# Mutating a nanobody against a CENP-V/GFA domain-containing protein

Target, a CENP-V/GFA domain-containing protein: MMTFRGSCLCGEVAFEVDGPFDKFLNCHCSRCRKASGTAHSCEVVVKADALRWLQGEDLVTRFDLPRARSFATAFCNRCGSPLPHLTRSGREAIIPAGGFDQPLGAAPDRHVHWATRADWYVHGERLLIED

Starting nanobody, numbered sequentially: QVQLQESGGGLVQAGGSLRLSCAVSGSTSNILRTDWYRQAPGKQRELVASLGSSGRIRYADSVKGRFTITRDNAKNTVYLQMNSLKPEDTAVYYCHAGALLGSGSGNVVHYWGQGTQVTVSS

The two are predicted to dock like this:
Amino acid sequence: MMTFRGSCLCGEVAFEVDGPFDKFLNCHCSRCRKASGTAHSCEVVVKADALRWLQGEDLVTRFDLPRARSFATAFCNRCGSPLPHLTRSGREAIIPAGGFDQPLGAAPDRHVHWATRADWYVHGERLLIED
Amino acid sequence: QVQLQESGGGLVQAGGSLRLSCAVSGSTSNILRTDWYRQAPGKQRELVASLGSSGRIRYADSVKGRFTITRDNAKNTVYLQMNSLKPEDTAVYYCHAGALLGSGSGNVVHYWGQGTQVTVSS
């Protein structure tokens, strides 16, 4: 079983996730766009007990969107970095993929809620690449 | 609503063994995992071993092969068997439980024991 470590920007929160991942996807819904501040979320989904907190779990703040049946975010209350959160059922963990500190050997395999994508979203092959 | 009480710490020579116990009482049906953490002087508290409600077990790399986490369901007690102890294992060991706040909630409440000192002399 492979494990993957991640952390927040300030380093005070660290976590570990067991692979393989149940899902790895980009979500283009309006809530995910607002929560991420970008065109889509990029998230890994695992069983809840595949996520462990190596340190700093008490610095994680959860936000449940009022009037949503199942939308939440979590972040480091020191640096604001997106961090893992559990689904309302408590059965799954949702992991922002940008928080991992090592190569995953996997990539998103789908876009979901494609119809609500941002009009400015560009699939990366049209973009100039600069070093 | 969950109470944790550790026991079994003490002073032991390098190469020796100790078994820590964490008695878990109160409302235990929403517990997602029960864990052992440790904190050495001047260091952050770090995960040592984790036992998920589905039975998934993980160990810190520094203790793999030497420590074993087990659960006695009849006694609601989680054990940490520590073998081949080294001076760098000296720390206060804490039992931790992560539990859901309630049904239909993804909020996790954290419960900690008071800690038990483990000292390994060379």

All structures and binding effects described here come from computational prediction, not from experiments.

## Design 1

Binder G104 grazes target R88, S105 shares a backbone hydrogen bond with it, and the G106 backbone bonds to target R62. What does G104R+S105T+G106A do to this CDR3 stretch?

Prediction: Affinity is expected to be lower, so the starting nanobody remains the working design. No reliable pose emerges to show which mutation is responsible.

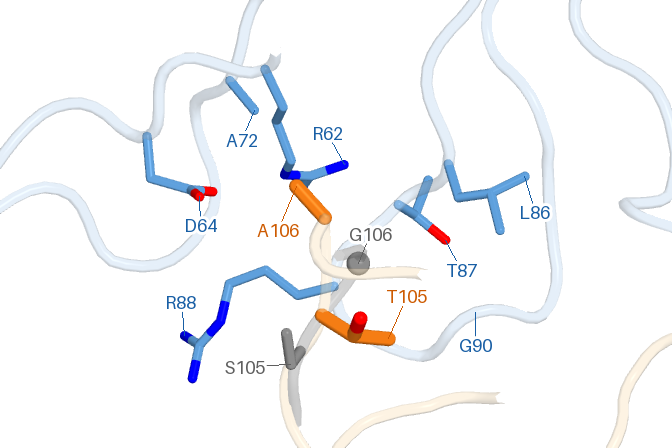
G106A and S105T on the earlier pose, with old side chains gray, new ones orange, and target residues including R62 and R88 blue. Each close-up shows one of several predicted models, with close polar atoms joined by dashes; some don't hold up in repeat predictions, and the text doesn't count them.

## Design 2

Binder G52 brushes target D49, S54 hydrogen-bonds to it, and L100 rests on target G90. How does G52S+S54Y+L100A fare?

Prediction: It is a far poorer predicted binder, with no dependable placement. Tyrosine may be too bulky to replace serine's bond, and alanine too short to reach the target.

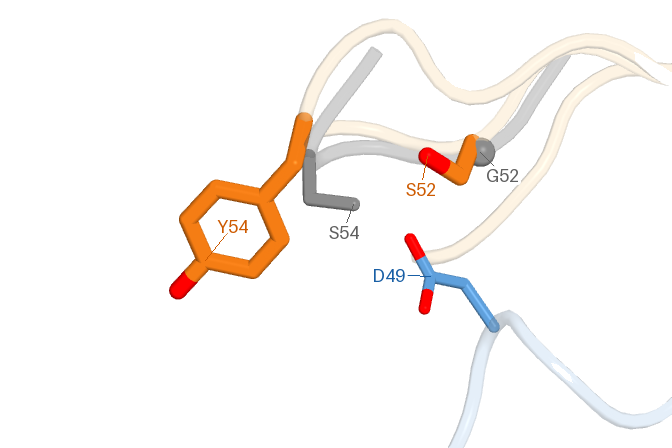
S54Y and G52S on the earlier pose, beside target D49.

## Design 3

Binder R33 forms a salt bridge with target E57, S50 lies against target R52, and G104 grazes target R88. What follows from R33M+S50M+G104L?

Prediction: Predicted affinity is much lower, and the new contacts are uncertain. Methionine probably suits these charged neighbours less well than the polar originals.

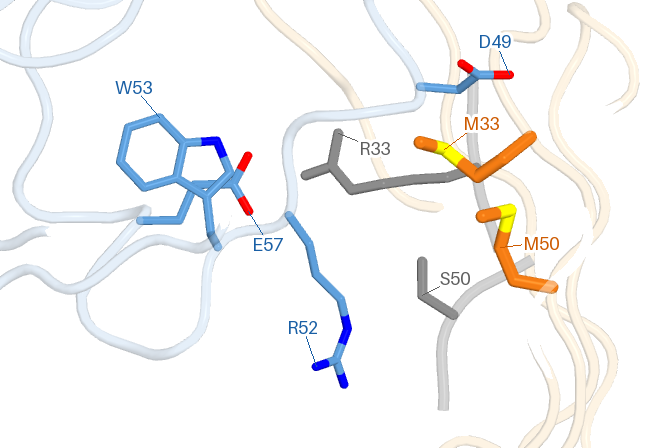
R33M and S50M near target R52 and E57.

## Design 4

R33K+L100I keeps the binder's positive charge facing target E57 and a hydrophobic residue facing target G90. How does binding respond?

Prediction: The pair is expected to reduce affinity sharply, and no trustworthy pose results. Shape may matter here, since lysine lacks arginine's flat array of hydrogen-bond donors and isoleucine branches closer to the backbone than leucine.

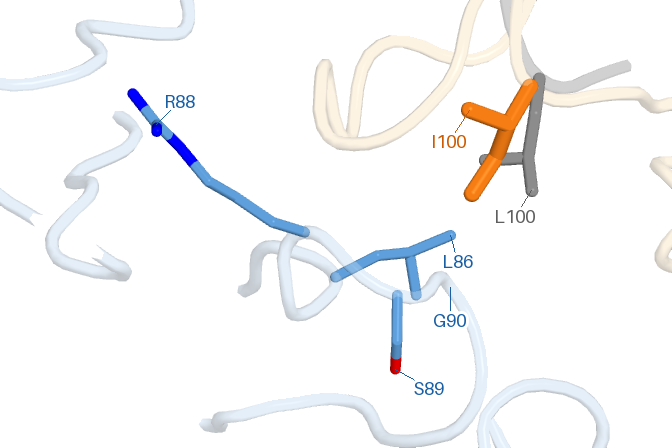
L100I beside target L86, R88, S89 and G90.

## Design 5

Binder L32 skims target L86 and G90, S50 meets target R52, and R56 forms salt bridges with target D18 and D49. What comes of L32M+S50V+R56Y?

Prediction: This is a much poorer predicted binder, without a clear pose. Losing the positive charge between two aspartates is a plausible contributor.

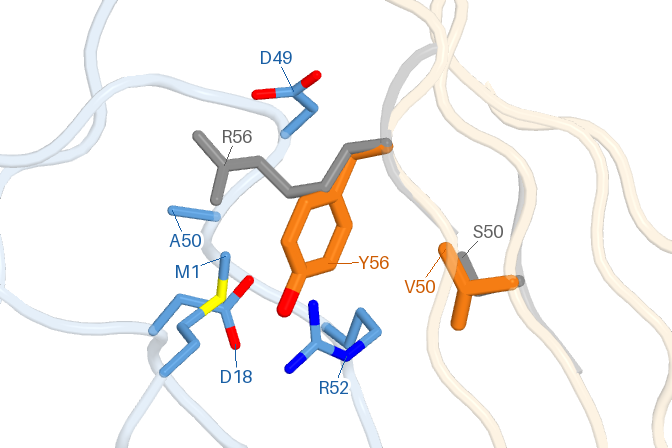
R56Y and S50V on the earlier pose, with target D18, D49 and R52.

## Design 6

Binder R56 pairs with target D18 and D49, R58 pairs with target E16 and D18, and S105 bonds to the target R88 backbone. What is the effect of R56S+R58G+S105R?

Prediction: Predicted affinity is far lower, and the binder cannot be placed reliably. The acidic patch loses both arginine partners, which an arginine in another loop presumably cannot replace.

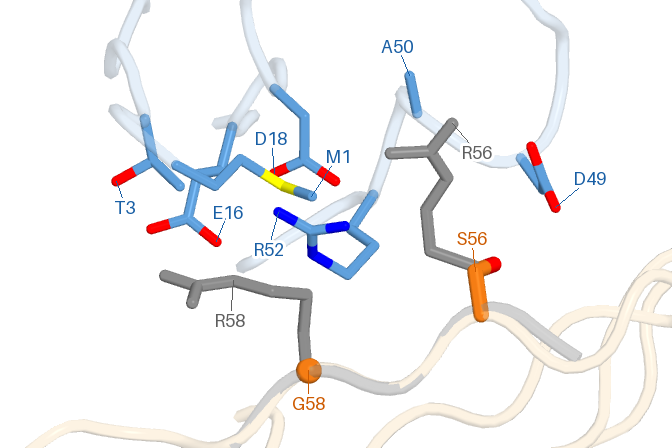
R56S and R58G on the earlier pose, facing target E16, D18 and D49.

## Design 7

In the binder's CDR3, G98 has no lasting target contact, G104 grazes target R88, and G106 bonds to target R62. How does G98F+G104R+G106A compare?

Prediction: It is a far better predicted binder and becomes the working design. F98 lightly touches target A48, L51 and E57, R104 has no stable contact, and A106 leans on target R88. Binder L32 now packs against target A48 and R33 bonds to the target D49 backbone, while S105 loses its backbone bond.

Design 1 also carries G104R+G106A, so the difference lies in adding F98, keeping S105, or both. Phenylalanine may fill a partly hydrophobic gap and steady the loops, though its light contacts alone hardly explain so large a gain.

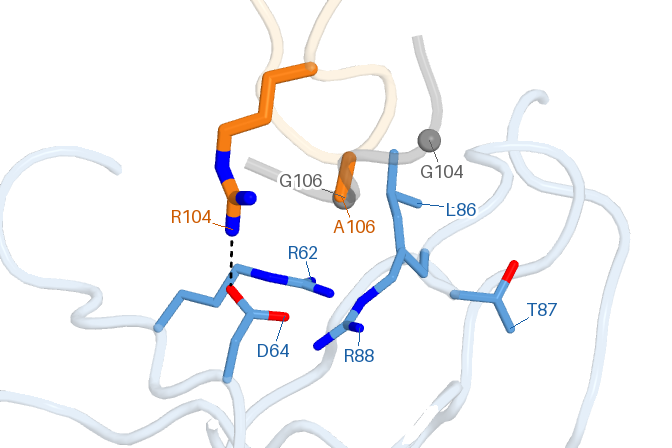
G106A and G104R near target R62 and R88.

## Design 8

Binder S54 hydrogen-bonds to target D49, F98 brushes target A48, L51 and E57, and R104 has no steady partner. What happens with S54N+F98W+R104T?

Prediction: Expected affinity is much lower, with no reliable complex. Tryptophan may overfill the space at 98, or asparagine may disturb the bonds to target D49.

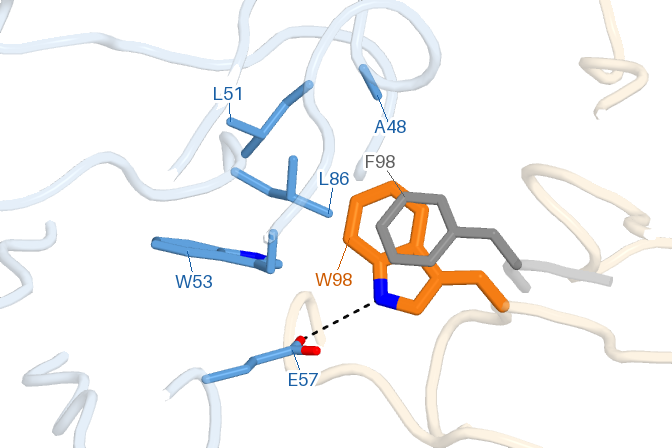
F98W among target A48, L51, W53, E57 and L86.

## Design 9

Binder A106 leans on target R88, while V108 skims target E57 and L86. What does A106G+V108A do?

Prediction: The pair is expected to enhance affinity and joins the working design. The G106 backbone bonds to target R62 again, S105 regains its bond with target R88, and A108 only grazes target L86. Glycine's flexibility may let the loop align these backbone bonds, although V108A could also contribute.

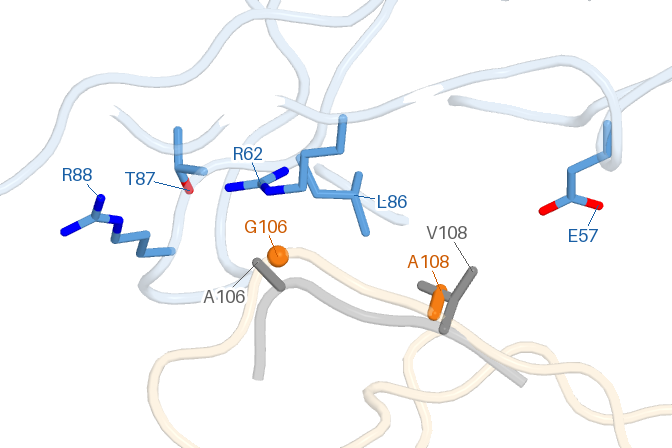
A106G and V108A with target E57, R62, L86 and R88.

## Design 10

Binder S50 now hydrogen-bonds to target R52, and L100 still rests on target G90. How does S50F+L100Q turn out?

Prediction: A far poorer predicted binder results, its contacts unresolved. Phenylalanine cannot supply serine's hydroxyl, and polar glutamine may cover the target glycine less well.

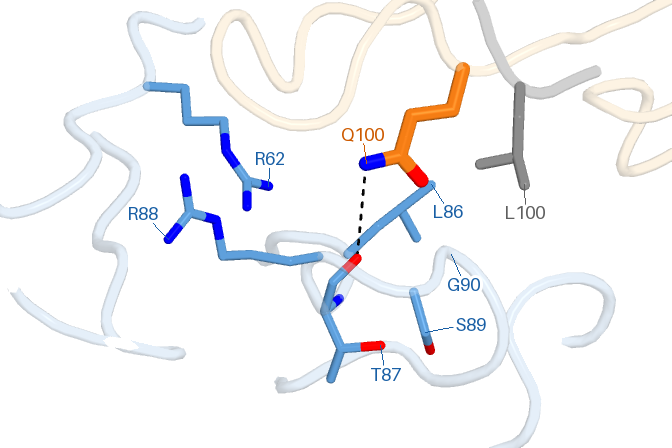
L100Q beside the target loop from L86 to G90.

## Design 11

Binder L32 sits against target A48, G52 brushes target D49, and F98 lightly meets target A48, L51 and E57. What is expected of L32R+G52H+F98Y?

Prediction: Modelled affinity is far lower, and no convincing pose appears. A charge and a hydroxyl near nonpolar target A48 may be costly, as may histidine's bulk in CDR2.

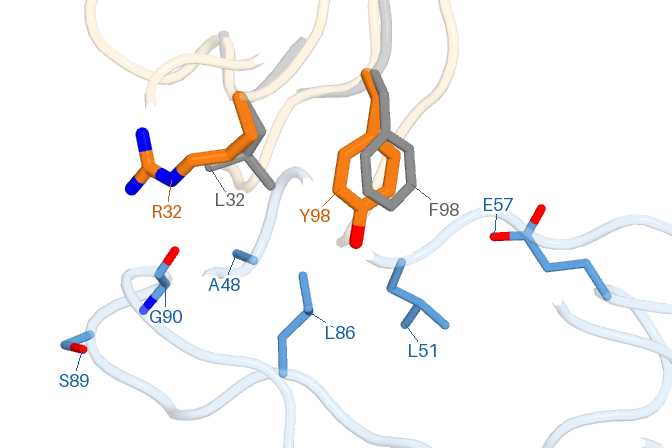
F98Y and L32R on the earlier pose, near target A48, L51 and E57.

## Design 12

Binder R104 now grazes target R88, while the S105 and G106 backbones bond to target R88 and R62, respectively. Where does R104E+S105N+G106L lead?

Prediction: It is expected to reduce affinity greatly. L106 lies against both target arginines, but E104 and N105 make no steady contact, both backbone bonds disappear, and binder L100 no longer packs against target G90. The loop probably shifts, losing more than leucine's packing repays.

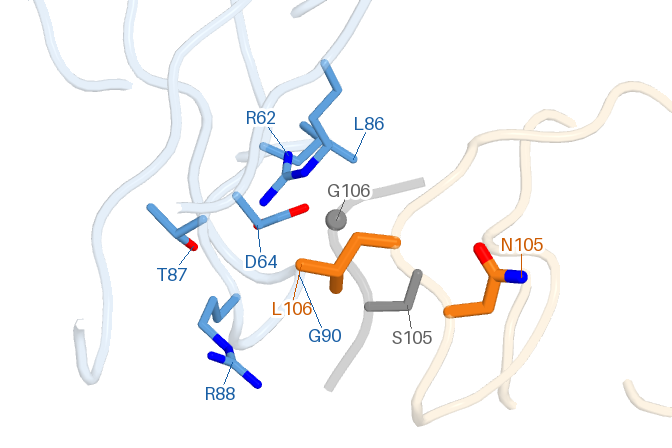
G106L and S105N with target R62, R88 and G90.

## Design 13

Binder R33 bonds to the backbones of target D49 and L51 and lies against the like-charged target R52. Binder S54 also bonds to D49. What does R33D+S54R bring?

Prediction: Predicted affinity is much lower, with no dependable pose. Although both new charges look complementary to their neighbours, aspartate cannot donate arginine's hydrogen bonds, and arginine may not fit where serine sits.

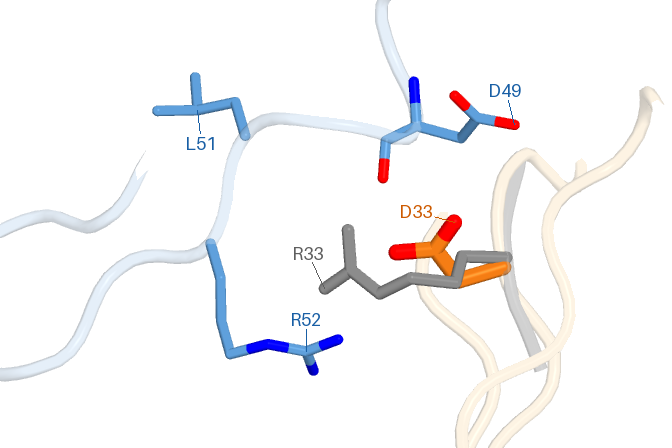
R33D on the earlier pose, beside target D49, L51 and R52.

## Design 14

Binder R33 holds the target backbone at D49 and L51. Binder R56 pairs with target D49, bonds to the G19 backbone, and lies along M1, D18 and A50. How does R33Y+R56N fare?

Prediction: This is a far poorer predicted binder whose placement is uncertain. Neither replacement is likely to match arginine's combination of reach, charge and hydrogen bonding.

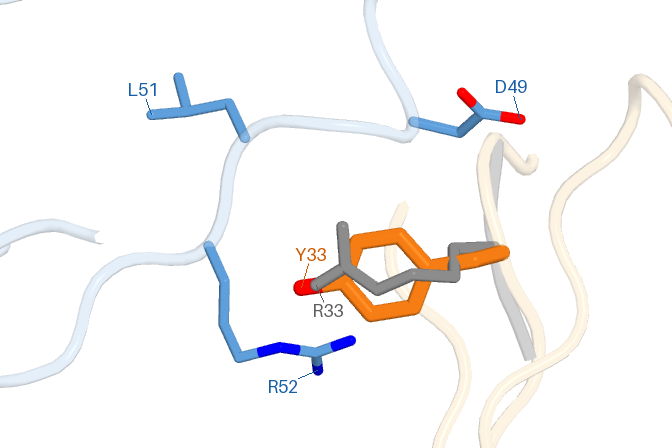
R33Y on the earlier pose, near target D49, L51 and R52.

## Design 15

Binder R56 spans target M1, D18, G19, D49 and A50, whereas R104 only skims target R88. What is the result of R56M+R104Y?

Prediction: Expected affinity is far lower, and no clear pose forms. Methionine could keep some packing but not the salt bridge, making position 56 the likelier cause.

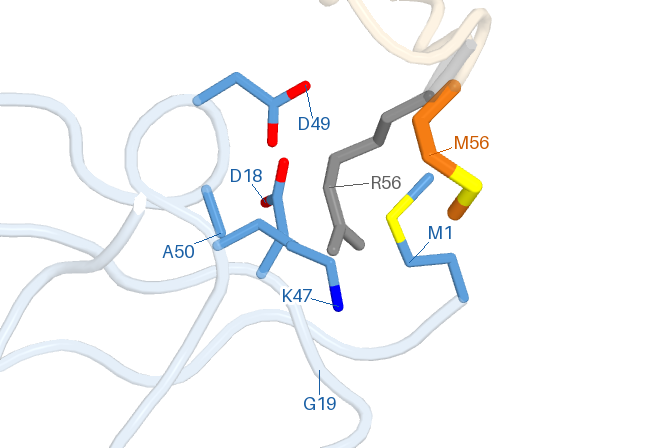
R56M on the earlier pose, with target M1, D18, G19 and D49.

## Design 16

Binder L32 contacts target A48, and S54 bonds to target D49 through both backbone and side chain. How does L32V+S54P affect binding?

Prediction: The pair is expected to reduce affinity steeply, leaving the contacts undetermined. Proline lacks both a backbone NH and a hydroxyl, so it probably releases D49, while valine may fall short of A48.

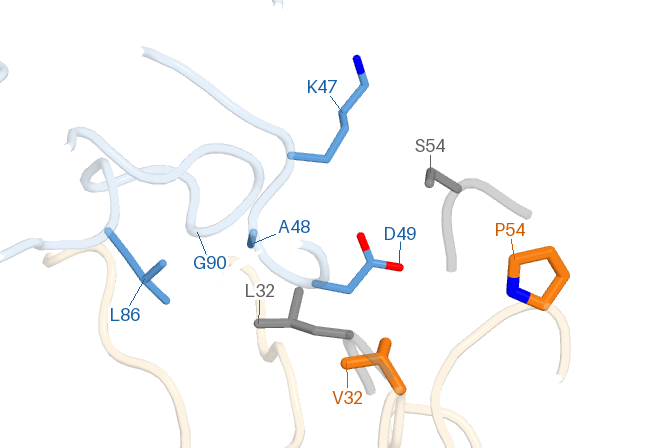
L32V and S54P near target A48 and D49.

## Design 17

Binder G52 lightly touches target D49, and the G106 backbone bonds to target R62. What follows from G52H+G106E?

Prediction: It is a much poorer predicted binder, with no reliable placement. Glutamate could in principle pair with the nearby target arginines, but large side chains at these glycines may crowd or reshape the loops.

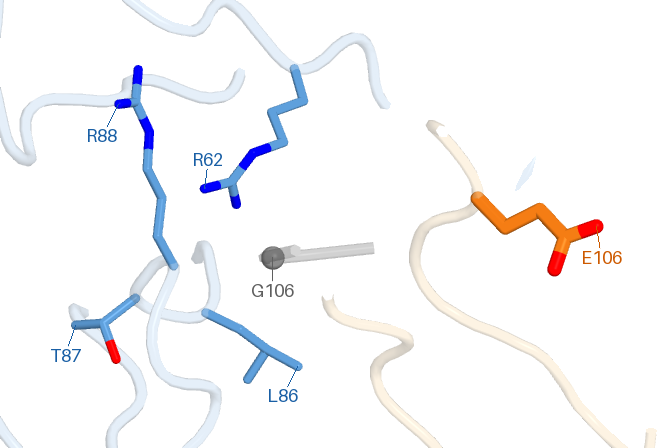
G106E on the earlier pose, facing target R62 and R88.

## What the predictions favor

Design 9 is the best overall, carrying G98F+G104R+V108A, and its predicted affinity is far higher than that of the starting nanobody. Its interface is modelled with confidence.

Final sequence: QVQLQESGGGLVQAGGSLRLSCAVSGSTSNILRTDWYRQAPGKQRELVASLGSSGRIRYADSVKGRFTITRDNAKNTVYLQMNSLKPEDTAVYYCHAFALLGSRSGNAVHYWGQGTQVTVSS

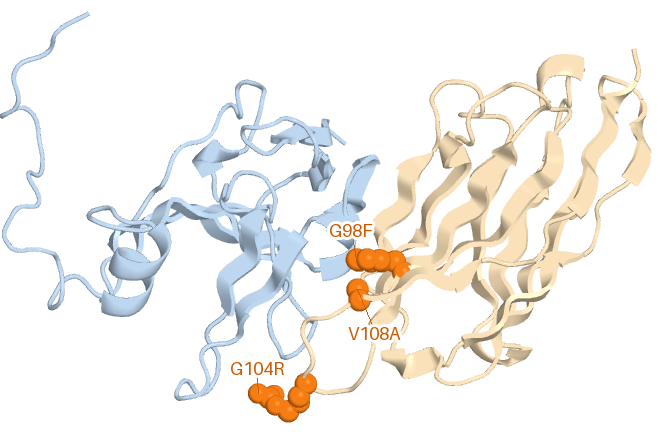
The final complex, with the target pale blue, the binder pale orange, and side chains that differ from the start as orange spheres.

Because every design combines mutations, preferences at single positions are inferences. Against the target's acidic E16, D18 and D49, the predictions favor arginines at binder positions 56 and 58, alongside a compact G52, S53 and S54 whose serines hydrogen-bond to D49. Binder R33 supplies bonds to the target backbone. Target R52 is met by an acid at binder D35, hydroxyls at Y37 and S50, and packing from L47.

Hydrophobic side chains are favored at binder L32 and F98, near target A48, and at L100, over target G90. Binder S105 and G106 let the CDR3 backbone bond to target R88 and R62, while H110 bonds to target E57.

The predictions argue against replacing binder arginines 33, 56 and 58, adding bulk at 50, 52 or 54, enlarging F98, or placing a large residue at 106. They favor keeping the fit and the hydrogen bonds, even where a substitution looks conservative or offers a complementary charge.